Target, the OB-fold domain-containing RecQ mediated genome instability protein 1 from Candida (possibly a single domain of it): MEELKLDRSTKFLVVSIENISKSRLNQLEEWKQLDNPNKSSVDRLNRKIITEVNLNNDDEDNDESGRPSRANTQDTYKLYLEDVSTKKITQAYENEPLRFLRTENTGTPLPIKLGGRLTVLKGASIYNGVLLLTNKNCEYHGIHADDASYVSILNDGVIKKQIELLQL

Starting design, a 70-residue minibinder: SRARRRMFEKQARRLQRAVRRVLRNNYGPVLESDEALERYLAAGDYSFDNPTLRETVDFLILVFEWLANN

Computed backbone of the complex, before any changes:
Amino acid sequence: MEELKLDRSTKFLVVSIENISKSRLNQLEEWKQLDNPNKSSVDRLNRKIITEVNLNNDDEDNDESGRPSRANTQDTYKLYLEDVSTKKITQAYENEPLRFLRTENTGTPLPIKLGGRLTVLKGASIYNGVLLLTNKNCEYHGIHADDASYVSILNDGVIKKQIELLQL
Amino acid sequence: SRARRRMFEKQARRLQRAVRRVLRNNYGPVLESDEALERYLAAGDYSFDNPTLRETVDFLILVFEWLANN
């Protein structure tokens, strides 16, 4: 008999996230703009100042990806979860818009910084080792100080890592 | 258990609907109905401009084949 429910609460780290809603080329362009050595925080500050003073800024479609918009609530993500105990990677799908994926601004196309702790509760739907996550069946705890070294490793070079992943 | 199976099927159908919305948005009117989607998938060597979406579709195919046989 195949198991359709997780048999016990399990603690994970969110070690990778992929967007299934956007085309590969759109995602690649977003990441490549962040990898541009000529782009600076000064340009973002200048754009922000112009927007606040000049209410008819023509570049609002180029706003930082971190601004909340209704289009972002429609994206669906696939998560890669590392079991804290076994170190095995478990794949998980966002089965409804997960609130913890929409409350943070990373300044990148990633919805959250990698390495946060996620507990998936007993009874969560699972098939062939793949979890289906809802707001009721998991609890996001964020990044803990004890994990700071691993979090740094996960996020170091994330722009280039994402570009390489999207070019495969 | 049949209750466990129905709960799982409900969750799988939610993911399926999200994927169909993505396919419709990225591939336009070809996928405006379940019939059009089935014809597109039945063509076999379909191409996605998102490898993760392809993996998701493959997963759902396995899930619904399992549900049909059990």
């Amino acid at each position: 008999m195949e198991e359709l429910k997780l048999d016990r609460s399990t603690k994970f780290l969110v070690v990778s996230i992929e967007n299934i809603s956007k085309s590969r080329l759109n995602q690649l362009e977003e990441w490549k703009q962040l990898d541009n050595p000529n782009k600076s925080s000064v340009d973002r500050l200048n754009r922000k100042i112009i927007t606040e003073v000049n209410l008819n800024n023509d570049d609002e479609d180029n706003d930082e990806s971190g601004r909340p918009s209704r289009a972002n609530t429609q994206d669906t993500y696939k998560l890669y979860l590392e079991d804290v105990s076994t170190k095995k990677i478990t794949q998980a799908y966002e089965n409804e818009p997960l609130r913890f994926l929409r409350t943070e601004n990373t300044g990148t196309p990633l919805p959250i910084k990698l390495g946060g702790r996620l507990t998936v509760l007993k009874g969560a739907s699972i098939y062939n080792g793949v979890l289906l996550l809802t707001n009721k069946n998991c609890e996001y705890h964020g990044i803990h100080a004890d994990d700071a070294s691993y979090v740094s490793i996960l996020n170091d070079g994330v722009i280039k890592k994402q570009i390489e992943l999207l070019q495969l | 258990s049949r209750a466990r199976r129905r709960m799982f099927e409900k969750q799988a159908r939610r993911l399926q609907r999200a994927v169909r919305r993505v396919l419709r948005n990225n591939y336009g009117p070809v996928l405006e109905s379940d019939e059009a989607l089935e014809r597109y998938l039945a063509a076999g060597d379909y191409s996605f401009d998102n490898p993760t979406l392809r993996e998701t579709v493959d997963f759902l195919i396995l899930v619904f084949e399992w549900l049909a046989n059990n």

The site runs from the target's Ile20 to Arg24 segment, across a strand surface bearing Tyr93, Tyr127, Val130 and Leu132, to a polar loop carrying Asn95 and Glu96. The binder meets it with helix 1, helix 3 and the loop before helix 3. All structures and binding effects here are predicted by computer, not measured in a laboratory.

## Round 1: Leu53Asn

What does Leu53Asn do in binder helix 3?

Result: It is predicted to destabilize the complex severely. Leucine rests against target Ile20, whereas the variant cannot be placed reliably. A polar amide probably makes a poor partner for that hydrophobic side chain.

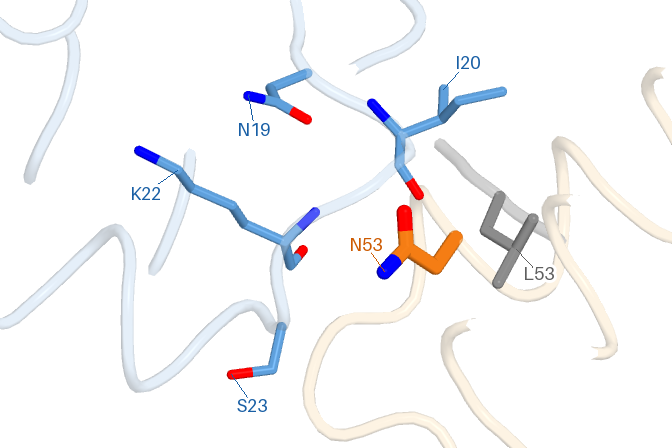
Leu53Asn overlaid on the earlier pose, with the old side chain gray, the new one orange, and target Ile20, Lys22 and Ser23 blue. Throughout, dashed lines are the polar contacts of just the one model drawn; the text follows the consensus of the predictions, so the two can differ.

## Round 2: Asn26Ser

How does Asn26Ser, in helix 1, fare?

Result: The substitution is predicted to be neutral and is not kept. Asparagine only grazes target Ser21 and serine makes no lasting contact, so little seems to be lost.

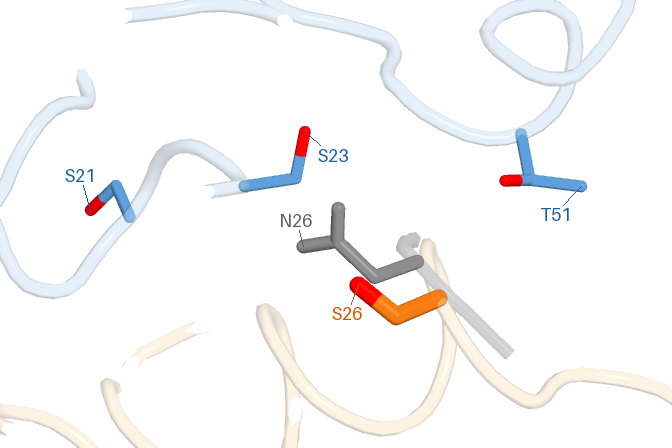
Asn26Ser with target Ser21 and Ser23.

## Round 3: Asp49Met

What follows from Asp49Met in the binder's loop?

Result: The predicted effect is strongly negative. Aspartate lies against target Ser23 and Arg24, holding the latter by a salt bridge and a backbone hydrogen bond. Methionine cannot pair charges, which may explain why the variant has no dependable binding position.

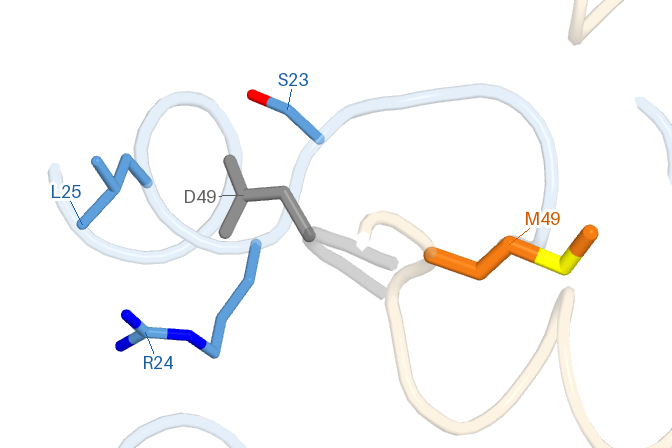
Asp49Met overlaid on the earlier pose, with target Ser23, Arg24 and Leu25.

## Round 4: Asp49Gly and Leu53Phe

What if Asp49Gly is combined with Leu53Phe?

Result: This variant is expected to be a far weaker binder, and its placement is uncertain. Glycine removes the charge facing target Arg24, and phenylalanine may fit poorly against target Ile20. Either could be responsible.

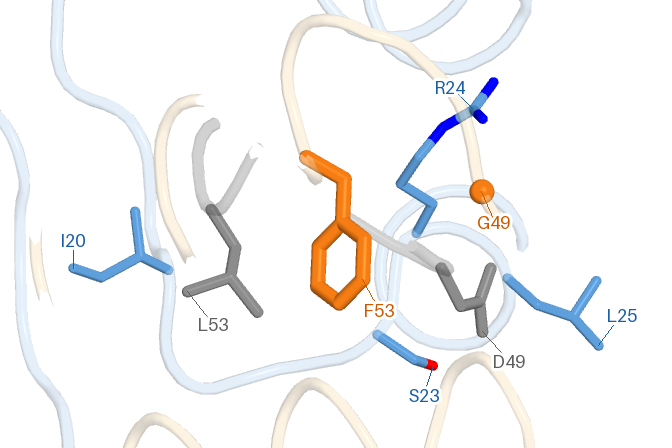
Asp49Gly and Leu53Phe with target Ile20, Ser23 and Arg24.

## Round 5: Asn25Glu

Does Asn25Glu, adding a negative charge to helix 1, matter?

Result: The modelled interaction gets much stronger, making this the current lead. Neither side chain touches the target steadily, so direct contacts do not explain the gain. Elsewhere, binder Arg4 and Gln11 gain hydrogen bonds to target Gly123 and Ser125 respectively, while binder Leu15 loses one to target Asn95.

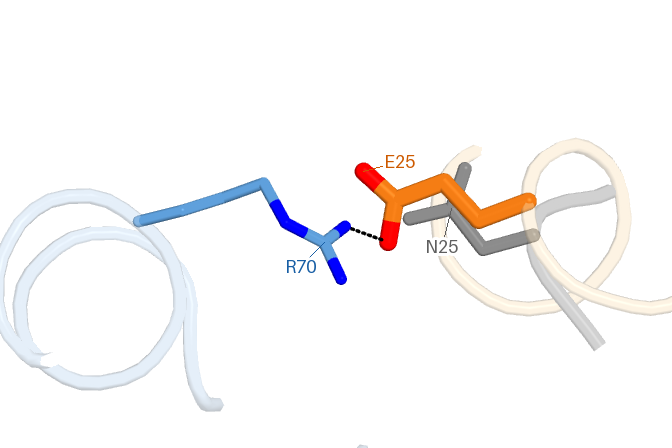
Asn25Glu with target Arg70.

## Round 6: Arg4Glu and Thr52Ile

How do Arg4Glu in helix 1 and Thr52Ile in helix 3 act together?

Result: The pair is predicted to be highly deleterious, leaving no trustworthy pose. In the current lead, Arg4 touches target Leu4 and Lys5 and hydrogen-bonds to the Gly123 backbone. Binder Thr52 hydrogen-bonds to target Glu18 and touches Ile20 and Lys78. Both substitutions remove hydrogen-bond donors, but this round cannot separate their effects.

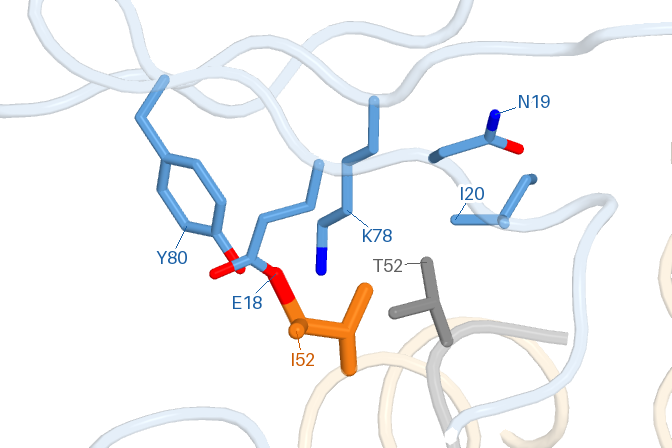
Thr52Ile with target Glu18, Ile20 and Lys78.

## Round 7: Asn26Glu

What happens when Asn26Glu puts another acid beside binder Glu25?

Result: It is predicted to stabilize the complex and is carried forward. Where asparagine brushes target Ser21, glutamate sits against Ser23 and hydrogen-bonds to the Arg24 backbone. Its reach and charge plausibly suit this basic segment. The pose also shifts, bringing binder Met7 to target Asn95 and Ser125, so the gain may not be wholly local.

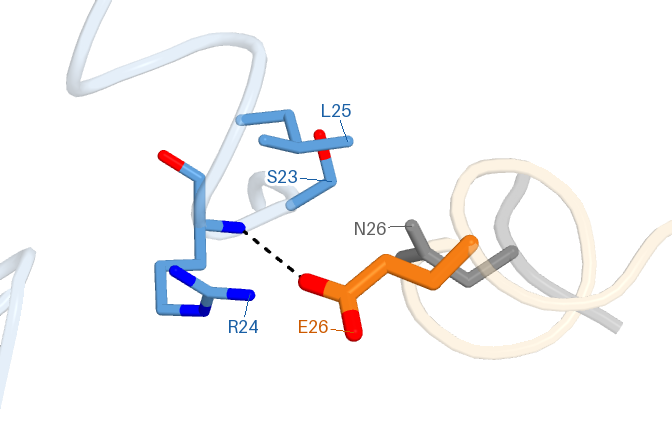
Asn26Glu with target Ser23, Arg24 and Leu25, the old binder overlaid on the new pose.

## Round 8: Lys10Arg and Gln16Ser

What comes of pairing Lys10Arg with Gln16Ser in helix 1?

Result: The predicted effect is positive, and both join the current lead. Arginine stays against target Asn95, exchanging lysine's salt bridge with target Glu96 for a hydrogen bond to Asn95. Binder position 16 has no stable contact before or after. The new bond may help, but neither substitution is tested alone.

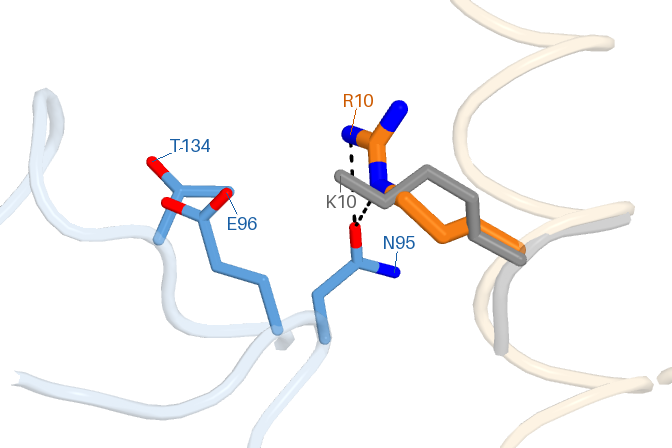
Lys10Arg with target Asn95, Glu96 and Thr134.

## Round 9: Glu26Lys

How does the complex respond to the charge reversal Glu26Lys?

Result: The modelled interaction gets much weaker. The hydrogen bond to the backbone of target Arg24 disappears, and lysine finds no steady partner. It cannot accept such a bond and may be repelled by the arginine.

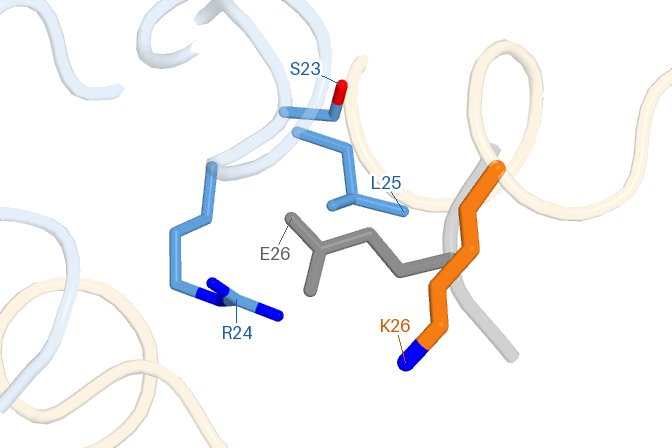
Glu26Lys with target Ser23, Arg24 and Leu25.

## Round 10: Phe59Trp and Val63Phe

What do the larger side chains of Phe59Trp and Val63Phe do in helix 3?

Result: Together they are predicted to destabilize the complex greatly. Tryptophan retains target Tyr93, Tyr127 and Val130 but trades Leu132 for Asn128. Binder Phe63 keeps valine's contact with target Tyr127 and adds Leu132. Since packing persists, the added bulk may instead disturb the wider fit, as binder Met7 loses target Leu132.

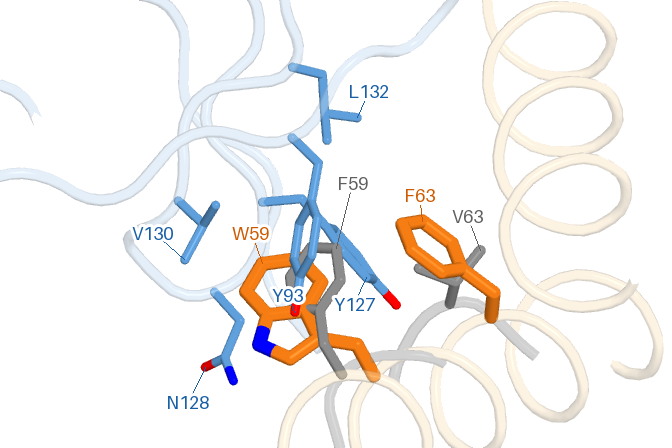
Phe59Trp and Val63Phe with target Tyr93, Tyr127, Val130 and Leu132.

## Round 11: Arg10Gln

Does removing a charge from helix 1 with Arg10Gln change anything?

Result: The predicted effect is negligible, and arginine stays. Glutamine also touches and hydrogen-bonds to target Asn95, adding a bond to its backbone. Hydrogen bonding therefore seems more relevant here than charge.

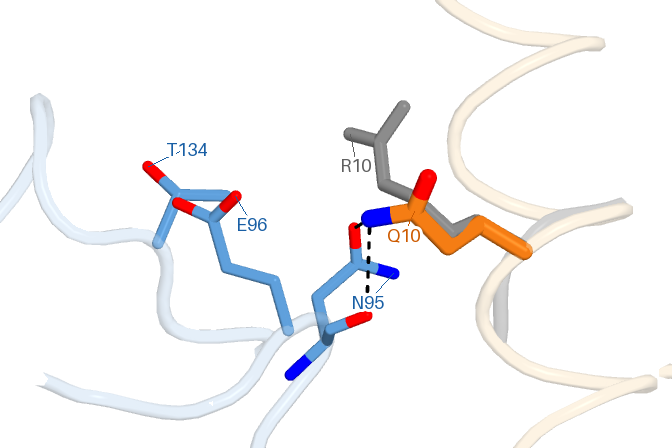
Arg10Gln with target Asn95 and Glu96.

## Round 12: Gln11Glu

What does Gln11Glu, an amide-to-acid swap in helix 1, bring?

Result: The variant is expected to be a much weaker binder. Glutamine hydrogen-bonds to target Asn95 and the Glu94 backbone and touches Leu132. Glutamate merely rests on Asn95, in a shifted pose. The likely reason is that a carboxylate cannot donate a hydrogen bond to a backbone carbonyl.

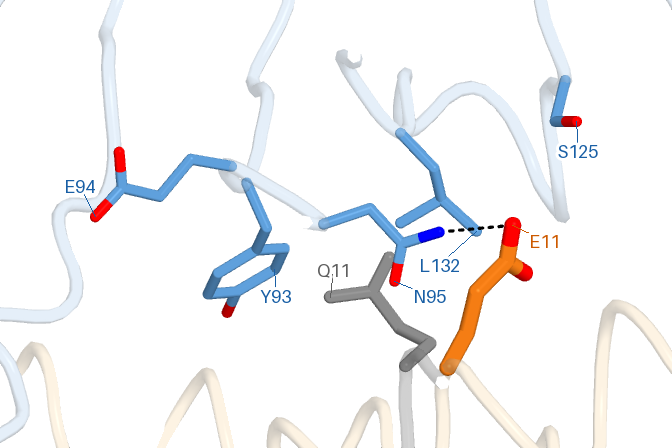
Gln11Glu with target Glu94, Asn95 and Leu132.

## Round 13: Asn50Thr

How does Asn50Thr play out in the binder's loop?

Result: It is predicted to be deleterious. Threonine packs against target Arg24, which asparagine now only skims, but binder Asp49 loses its backbone hydrogen bond to that residue. The branched side chain may alter the loop's shape.

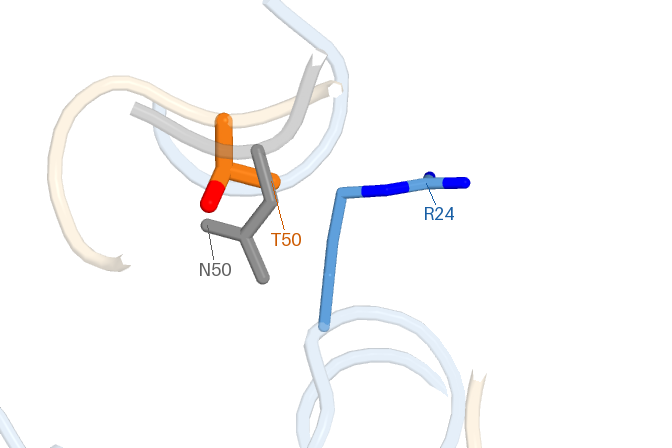
Asn50Thr with target Arg24.

## Round 14: Thr52Ile

What does Thr52Ile do on its own?

Result: The modelled interaction is about unchanged, so threonine remains. Isoleucine keeps the contact with target Ile20 and replaces the hydrogen bond to Glu18 with packing. This points to Arg4Glu as the problem in round 6, although the current lead has changed since then.

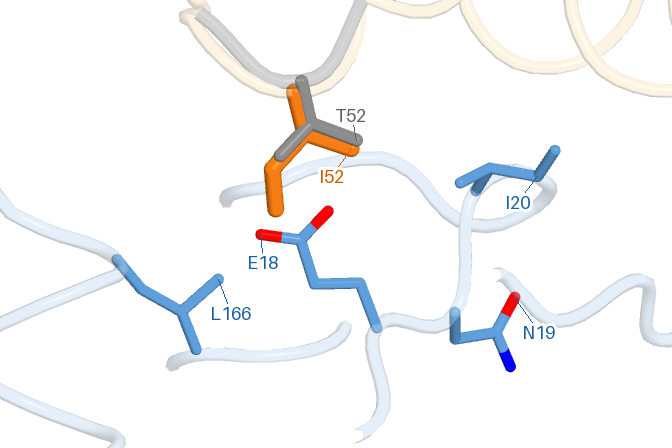
Thr52Ile with target Glu18 and Ile20.

## Round 15: Trp66Met

What is the effect of Trp66Met, near the end of helix 3?

Result: It is predicted to be neutral and is not adopted. Both side chains lie against target Tyr127, suggesting that this contact does not require an aromatic ring.

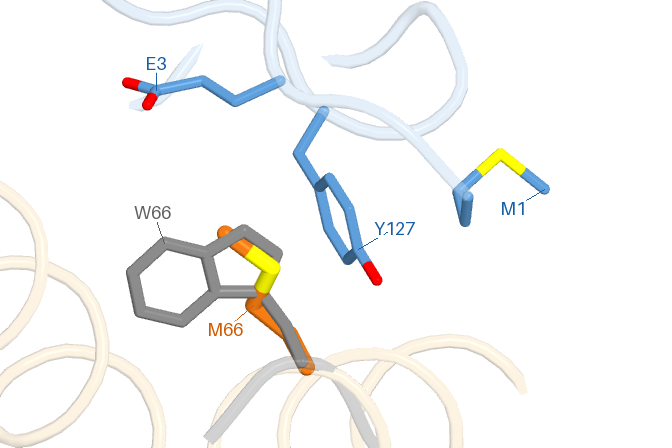
Trp66Met with target Met1, Glu3 and Tyr127.

## Round 16: Leu62Glu

How does Leu62Glu, placing an acid in helix 3, compare?

Result: The variant is expected to bind about equally well, and leucine is retained. Glutamate preserves the backbone hydrogen bond to target Tyr127 and the packing against Tyr127 and Asn128. An added hydrogen bond to Asn128 may offset its lower hydrophobicity.

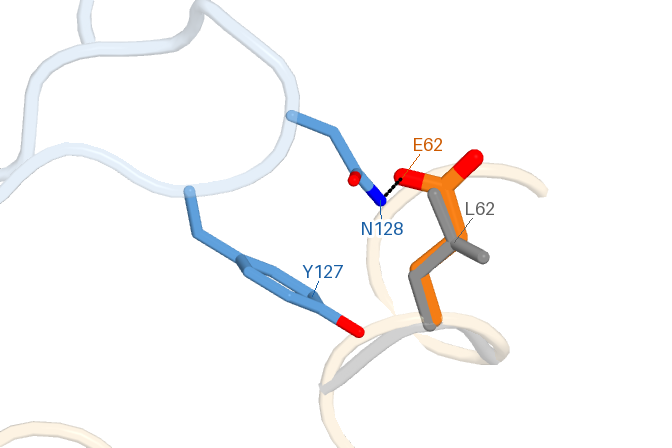
Leu62Glu with target Tyr127 and Asn128.

## Round 17: Arg17His and Val22Asp

What happens with Arg17His and Val22Asp together in helix 1?

Result: The predicted effect is sharply negative, and the pose shifts. Binder position 17 has no persistent contact in either form. Valine covers target Ser21, Lys22 and Ser23, whereas aspartate keeps only Ser23. Lost nonpolar packing is a plausible cause, though the two substitutions are not separated.

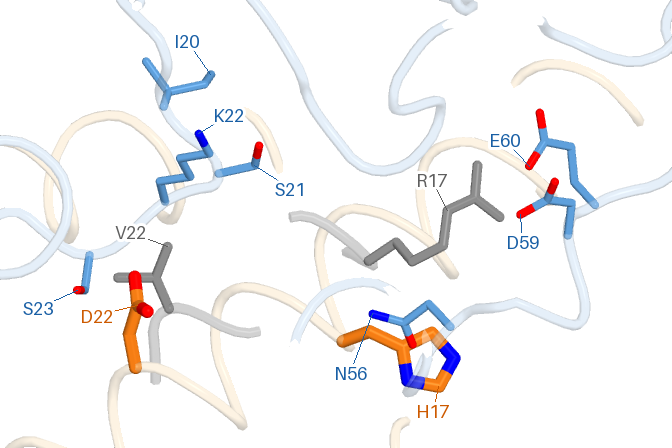
Val22Asp and Arg17His with target Ser21, Lys22 and Ser23.

## The best design

The lead from round 8 ranks highest: SRARRRMFERQARRLSRAVRRVLREEYGPVLESDEALERYLAAGDYSFDNPTLRETVDFLILVFEWLANN

It carries Lys10Arg, Gln16Ser, Asn25Glu and Asn26Glu, and is expected to be a far stronger binder than the start. Its interface is confidently modelled, with binder Glu25 now hydrogen-bonding to target Asn26.

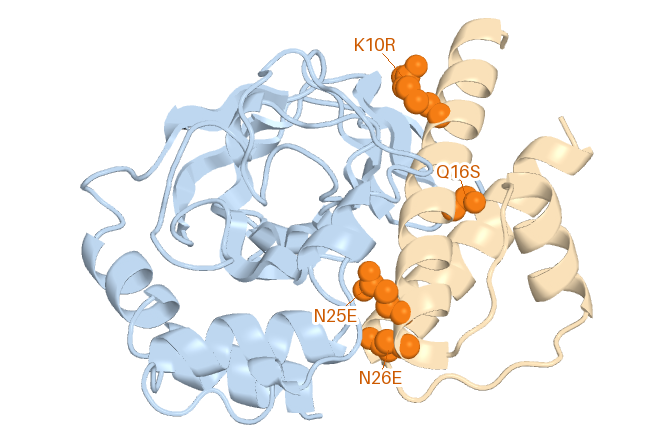
The final complex, with the target pale blue, the binder pale orange and side chains that differ from the start as orange spheres.

## What this target wants

Around target Arg24, the predictions favor acidic binder residues: Glu25, Glu26 and Asp49. At target Asn95 they favor hydrogen-bond donors, with glutamine at binder position 11 and arginine or glutamine at 10. They also favor keeping binder Leu53 and, on the evidence of paired substitutions only, Arg4, Val22, and the nonpolar Phe59 and Val63 against target Tyr127.

Binder positions 52, 62 and 66 tolerate the alternatives tried. The predictions argue against lysine at 26, an acid at 11, threonine at 50, asparagine at 53, losing Asp49, or enlarging 59 and 63 together.